The starting design was a helical minibinder of 75 residues, for which the model found no reliable placement on the target, a DUF5675 family protein from Hymenobacter (possibly a single domain of it). All structures were computed, and effects on binding were predicted from them rather than measured.

Target sequence: MTKAELELRRHAPAHGGILGELFLNGTFVCYTLERVGVAIPADVYQVLLNVSPKFRKLMPLLVGPRVPAKWGVRLHCGTKPADSDACVLVGLAQLPAQPKIYKSVEAFERLMGLLIGFEAITLTVR

Starting sequence: MTPTEADMALYQDLAAMYADLQRLKAKKERMLRRNEGSEIAGSIRTEIRWIEGDMASNLEFMAEAVERMEARARQ

Predicted structure:
Amino acid sequence: MTKAELELRRHAPAHGGILGELFLNGTFVCYTLERVGVAIPADVYQVLLNVSPKFRKLMPLLVGPRVPAKWGVRLHCGTKPADSDACVLVGLAQLPAQPKIYKSVEAFERLMGLLIGFEAITLTVR
Amino acid sequence: MTPTEADMALYQDLAAMYADLQRLKAKKERMLRRNEGSEIAGSIRTEIRWIEGDMASNLEFMAEAVERMEARARQ
Repeated sequence: MTKAELELRRHAPAHGGILGELFLNGTFVCYTLERVGVAIPADVYQVLLNVSPKFRKLMPLLVGPRVPAKWGVRLHCGTKPADSDACVLVGLAQLPAQPKIYKSVEAFERLMGLLIGFEAITLTVR
Repeated sequence: MTPTEADMALYQDLAAMYADLQRLKAKKERMLRRNEGSEIAGSIRTEIRWIEGDMASNLEFMAEAVERMEARARQ
């Protein structure tokens, strides 16, 4: 299969954060966390795997009509809403009331392992 | 399960995760030493920074669980 279809299913915002679930071709991958007020719009994004200048690491870049590549919005590691400046944070487990996620490095490694083999990747944010 | 029992179980899970993160950090630090000056050193340093952030977050959650348990014991 040469195309990956990621889907981010957001929960209702609460306490400054937006928890969600990330699916790849219909299969659950990890939990997500975003910050209220700066999160990217619901839309379909192209996902480019390239080196982040900020993190000096191969990472997924999200590009869409309202989110240009130069803004550097990515899927990456973090545990609380304040760790996100529009980026989508990933984790293997969550604490909904906070909100927080954790096992973020492990989630990132899993996600990259799943994506690296695809020629084209899209992310639908709901 | 009582709220205090749930907080104790959470604390124990977080402590186990912290130990796992310490092991991962040590592994990445060894890799960094073997790769100083190379192009991948920056990527390894980023991973170490992320692991350190995850460890700090675990300590925060553990401290919060302890505080809840202590507060209930004072009632």

Each candidate was made from the incumbent, the best design up to that point. Residues belong to the binder unless labelled as the target's.

## Candidate 1: F61Y

F61Y, in the second helix, was predicted to be strongly advantageous and gave the new incumbent. The binder now adopted a defined pose, with Y61 hydrogen-bonded to the backbone of target T79 and I101 and resting against target L95, K100 and Y102. The added hydroxyl plausibly helped to fix the ring in place.

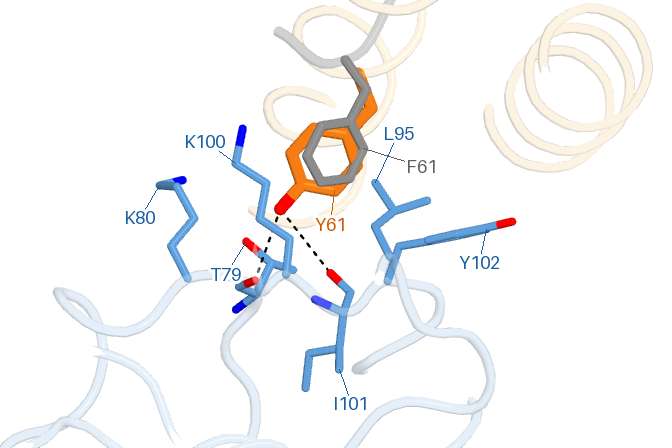
F61Y beside target T79, L95, K100 and I101, with the old side chain gray, the new one orange and target residues blue. Each close-up shows one of several predicted models, with close polar atoms joined by dashes; a bond that most other predictions lack is treated as absent in the text.

## Candidate 2: M17L, L24R, D54E

Together, M17L and L24R in the first helix and D54E in the second were expected to help, and all were carried forward. L17 lay against target K103 as methionine had, while R24 formed a salt bridge with target E109 where leucine had lacked a steady partner. The longer E54 extended the backbone hydrogen bonding from target S104 and V105 to K103. Either gain may have outweighed losing the bridge from E60 to target K100.

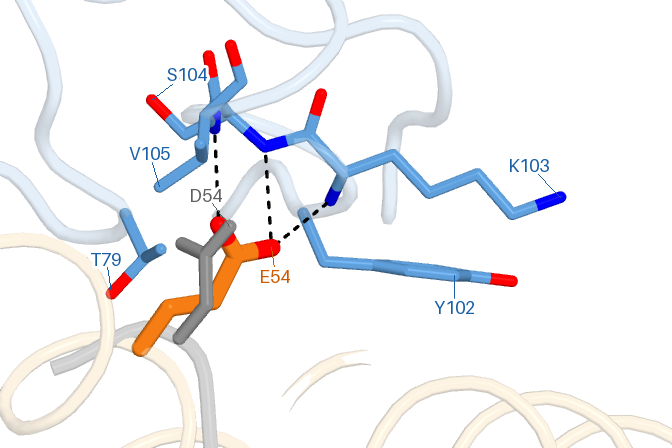
D54E with target K103, S104 and V105.

## Candidate 3: I51M, Y61R

With I51M and Y61R, the design was far less likely to bind, by the model, and had no dependable pose. Previously, I51 had touched target V105, and Y61 target T79, L95 and K100. Arginine may have been unfavorable beside that lysine, although its effect was not isolated.

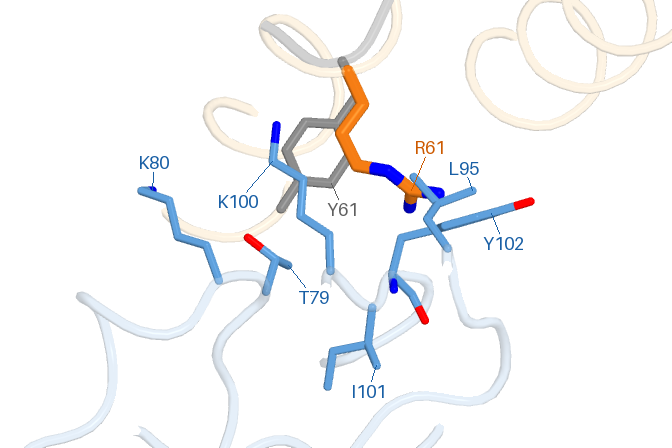
Y61R laid onto the earlier pose, near target T79, L95 and K100.

## Candidate 4: L17N, S57D

L17N with S57D was predicted to be advantageous, and this candidate became the incumbent. N17 still lay against target K103. In the second helix, D57 kept serine's hydrogen bond to target T79 and added a salt bridge with target K80, despite approaching the like charge of target D83. L21 also gained contact with target V105, so the benefit had several possible sources.

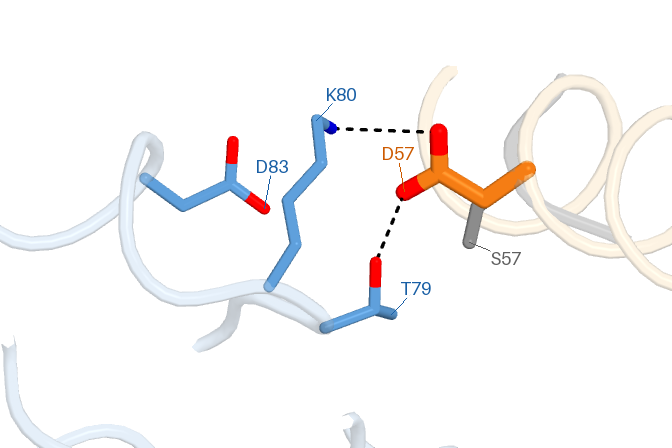
S57D among target T79, K80 and D83.

## Candidate 5: T46G

T46G was expected to hurt severely. Threonine had hydrogen-bonded to the backbone of target F55 and nestled against target F55 and K57; with glycine, no convincing pose remained. Removing the side chain probably cost an anchor and may also have loosened the second helix.

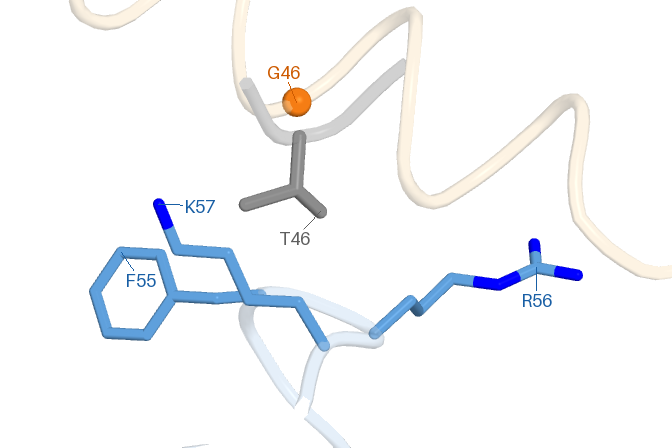
T46G next to target F55, R56 and K57.

## Candidate 6: L14F

The model judged L14F, in the first helix, damaging. Leucine had touched target Y102, and phenylalanine reached target L95 as well. The contacts did not explain why the larger side chain fared worse.

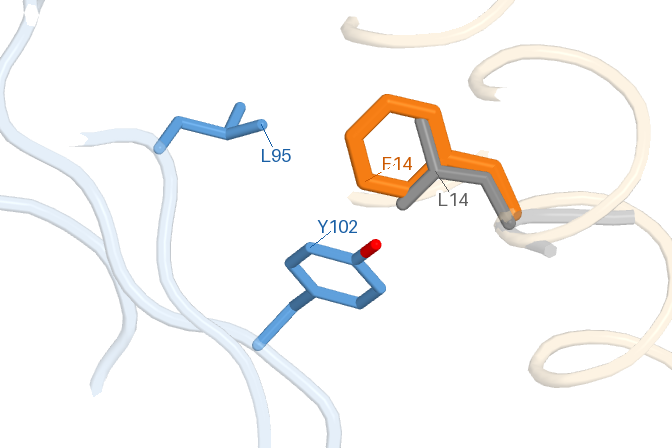
L14F with target L95 and Y102.

## Candidate 7: K28Y, E47Q, Y61Q

Combining K28Y, E47Q and Y61Q made binding less likely, by the model. Y28 hydrogen-bonded to target E109, which lysine had only grazed, but Q47 traded a salt bridge with target K57 for hydrogen bonds to target K57 and E109. Q61 bonded to target Q98 instead of T79. Losing the charge pair or the aromatic ring may have cost more than the new bonds returned.

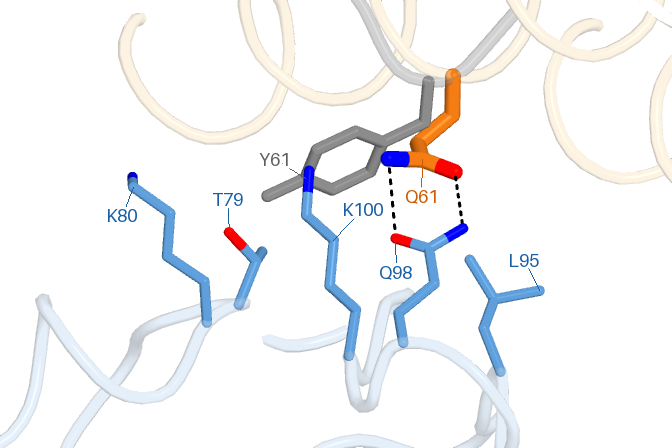
Y61Q near target T79, L95, Q98 and K100.

## Candidate 8: W50L, Y61D

W50L and Y61D were predicted to be highly damaging as a pair. From the second helix, tryptophan had spanned target F55, K57, M59, C77 and F108, whereas leucine reached only target F55. D61 formed a salt bridge with target K100 but lost its hold on target T79. Uncovering the largely hydrophobic patch beneath W50 was a likely contributor.

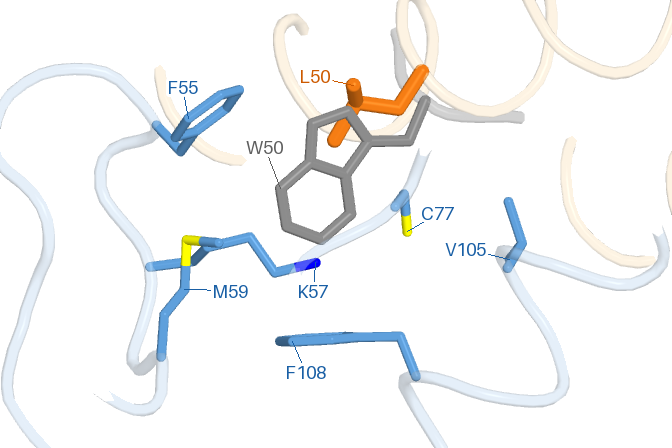
W50L with target F55, K57, M59, C77 and F108.

## Candidate 9: L14I, R24Q

L14I with R24Q was predicted to be tolerated, leaving the incumbent in place. Isoleucine preserved the contact with target Y102, while Q24 gave up the salt bridge to target E109 and merely brushed the surface. That bridge therefore appeared dispensable here.

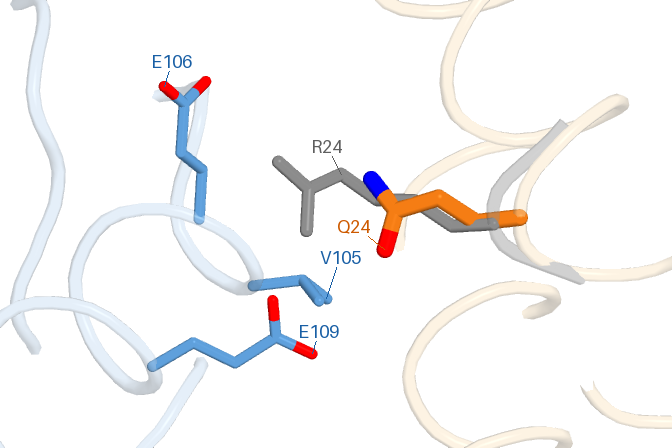
R24Q beside target V105, E106 and E109.

## Candidate 10: E47D, D57S

Little change in binding was expected from E47D and D57S, and neither was retained. The shorter D47 still paired with target K57. S57 lost the bridge to target K80 but kept the hydrogen bond to target T79 and removed a like charge near target D83, effects that may have cancelled.

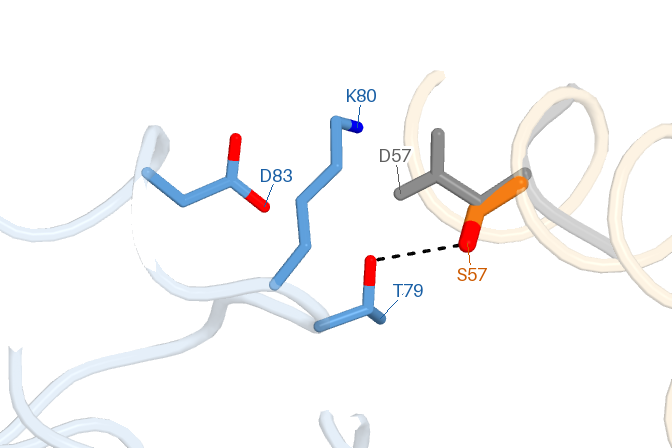
D57S with target T79, K80 and D83.

## Candidate 11: Q12L, N17M, W50Y

The model rated Q12L, N17M and W50Y together as severely damaging and could not place the binder with confidence. Q12 had made no lasting contact, and methionine at 17 had been compatible with a defined pose in candidate 1. Suspicion thus fell on replacing the broad tryptophan ring, though this was not tested alone.

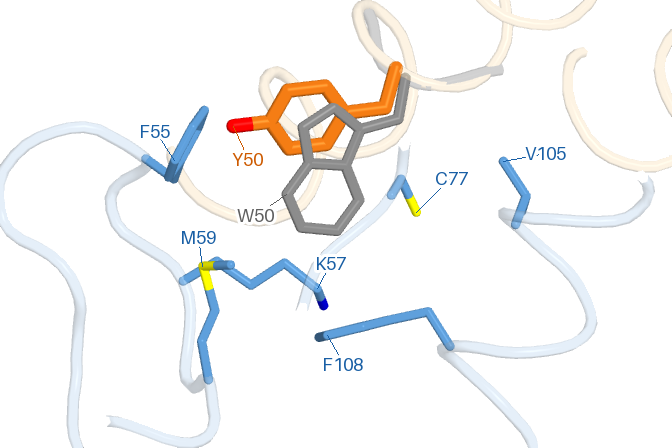
W50Y laid onto the earlier pose, near target F55, M59, C77 and F108.

## Candidate 12: L10M, E47P

L10M and E47P were jointly expected to hurt. In the first helix, M10 kept leucine's contact with target L95 but lost target Y102. P47 still touched target K57 without the salt bridge, and proline, lacking a backbone amide hydrogen, may also have strained the helix.

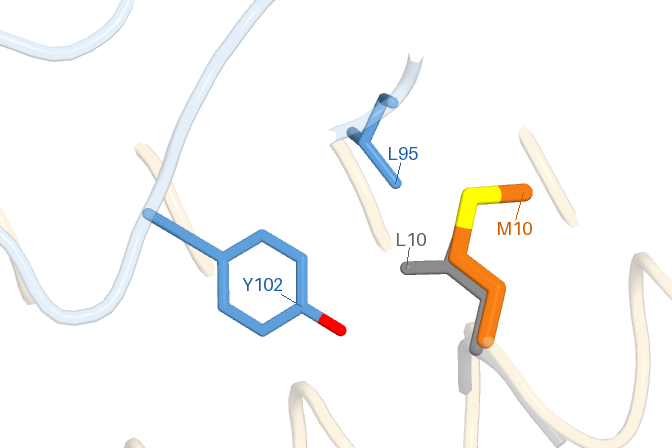
L10M beside target L95 and Y102.

## Candidate 13: Y61K

Y61K alone left the design much less likely to bind, by the model. Tyrosine had engaged target T79 and K100, whereas lysine yielded no settled pose. A flexible cation presumably made a poor replacement for a ring near target K80 and K100, consistent with candidate 3.

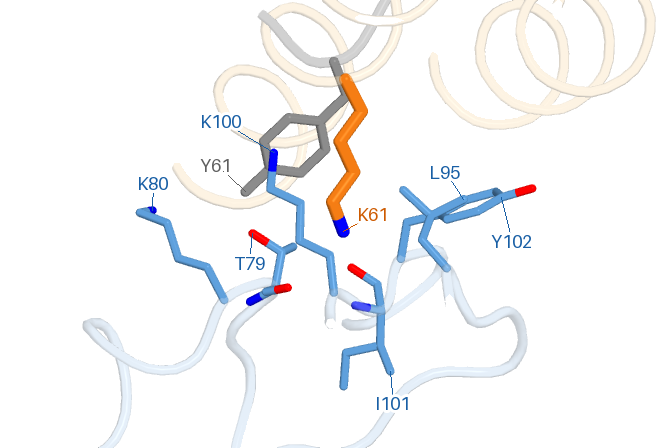
Y61K laid onto the earlier pose, with target T79, K80 and K100.

## Candidate 14: K28R, G42D, I51L

K28R, G42D and I51L in combination were predicted to be very damaging. Yet R28 and D42 turned glancing contacts into salt bridges with target E109 and R56, respectively, and L51 still met target V105. L21 lost its contact with that valine, which hardly accounted for so large a decline.

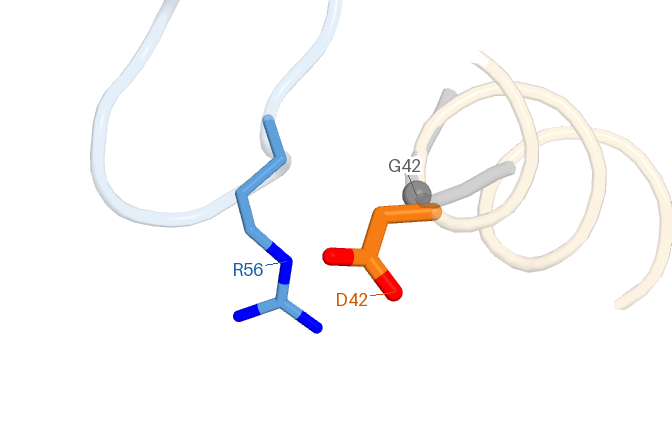
G42D next to target R56.

## Candidate 15: Y61P

Y61P was expected to hurt binding. Proline touched target L95 in place of tyrosine's contacts with target T79 and K100, and the salt bridge to that lysine passed from E64 to E60. Both the missing ring and a disturbed helix were plausible causes.

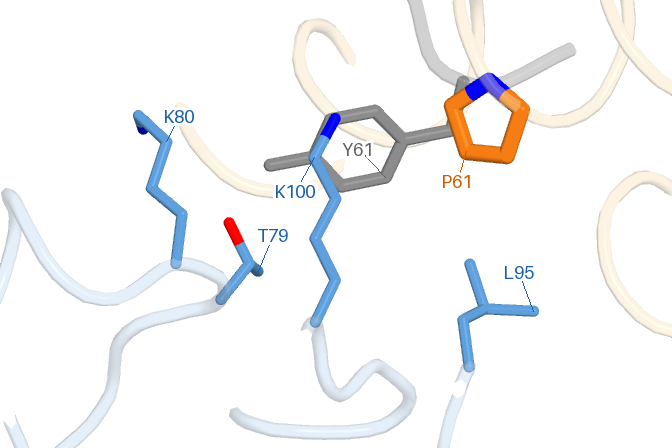
Y61P among target T79, K80, L95 and K100.

## Candidate 16: D20S, I51S

The model treated D20S with I51S as neutral, so the incumbent stood. S20 removed a like charge near target E106, while S51 scarcely reached target V105, which R24 now contacted. Either these effects offset each other or neither position mattered much.

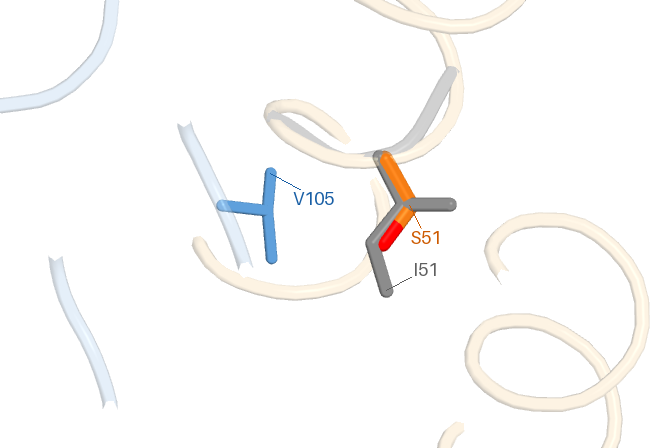
I51S beside target V105.

## Candidate 17: W50Y, E54D

Binding was computed to be far less likely with W50Y and E54D. Of tryptophan's partners, Y50 retained only target F55, and D54 lost the hydrogen bonds to the backbone of target K103, S104 and V105. Both substitutions preserved chemical class but shortened the side chain, suggesting that reach mattered at one or both sites.

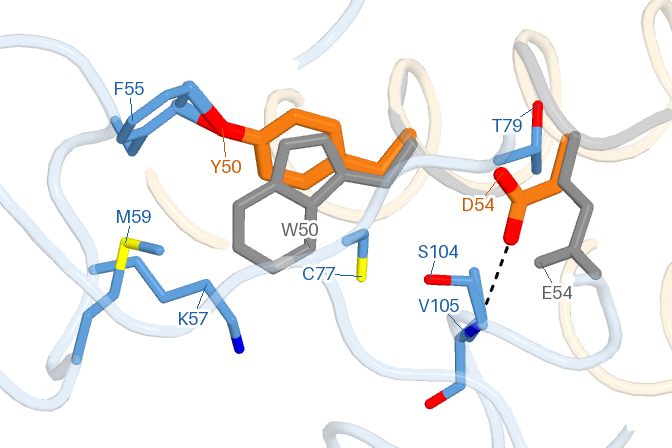
W50Y and E54D with target F55, M59, C77, S104 and V105.

## Candidate 18: N17S, D57A, Y61F

N17S, D57A and Y61F were predicted to be tolerated together, but were not adopted. S17 still touched target K103. A57 and F61 lost their hydrogen bonds to target T79 yet stayed against it, and E60 took over the bridge to target K80. The hydroxyl that mattered in candidate 1 seemed unnecessary here, perhaps because other contacts now held the pose.

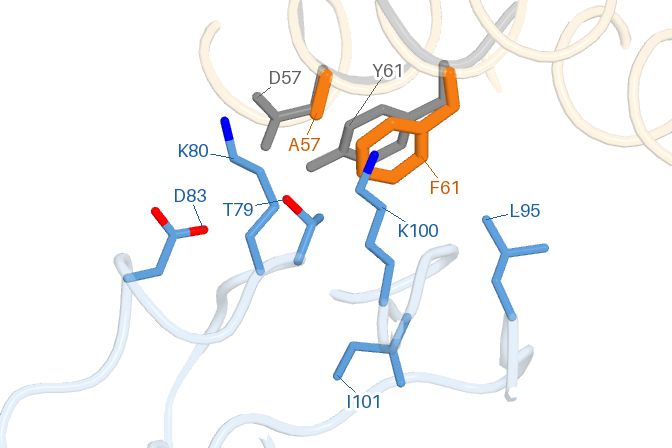
Y61F and D57A near target T79, K80, D83 and K100.

## The resulting design and the target's preferences

Candidate 4 was the best overall, differing from the start by M17N, L24R, D54E, S57D and F61Y. By the model, it was far more likely to bind than the starting design, and its interface was predicted with confidence.

Final sequence: MTPTEADMALYQDLAANYADLQRRKAKKERMLRRNEGSEIAGSIRTEIRWIEGEMADNLEYMAEAVERMEARARQ

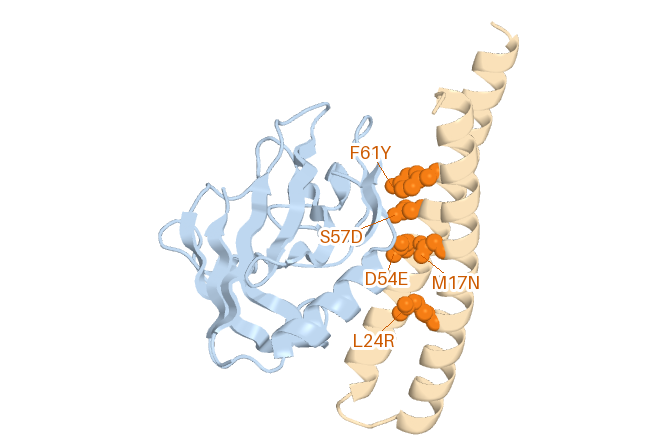
The final complex, with the target pale blue, the binder pale orange and side chains that differ from the start as orange spheres.

The predictions favored an interface carried mainly by the second helix. Single substitutions supported threonine at 46, bonding to the backbone of target F55, and an aromatic ring at 61 beside target T79 and K100, with tyrosine the safer choice. Combined substitutions pointed, less directly, to tryptophan at 50 over the hydrophobic patch, glutamate at 54 reaching the backbone of target K103 to V105, and an acid at 47 facing target K57. On the first helix, aliphatic side chains at 10 and 14 appeared to suit target Y102, while positions 17, 20 and 24, like 57 on the second, allowed some variation.

The predictions disfavored glycine at 46, phenylalanine at 14, and positive charge or proline at 61, along with every design that shrank W50 or removed the charge at 47. Extra salt bridges were no guarantee of improvement, and the favored designs kept their aromatic packing and the backbone hydrogen bonds from positions 46 and 54.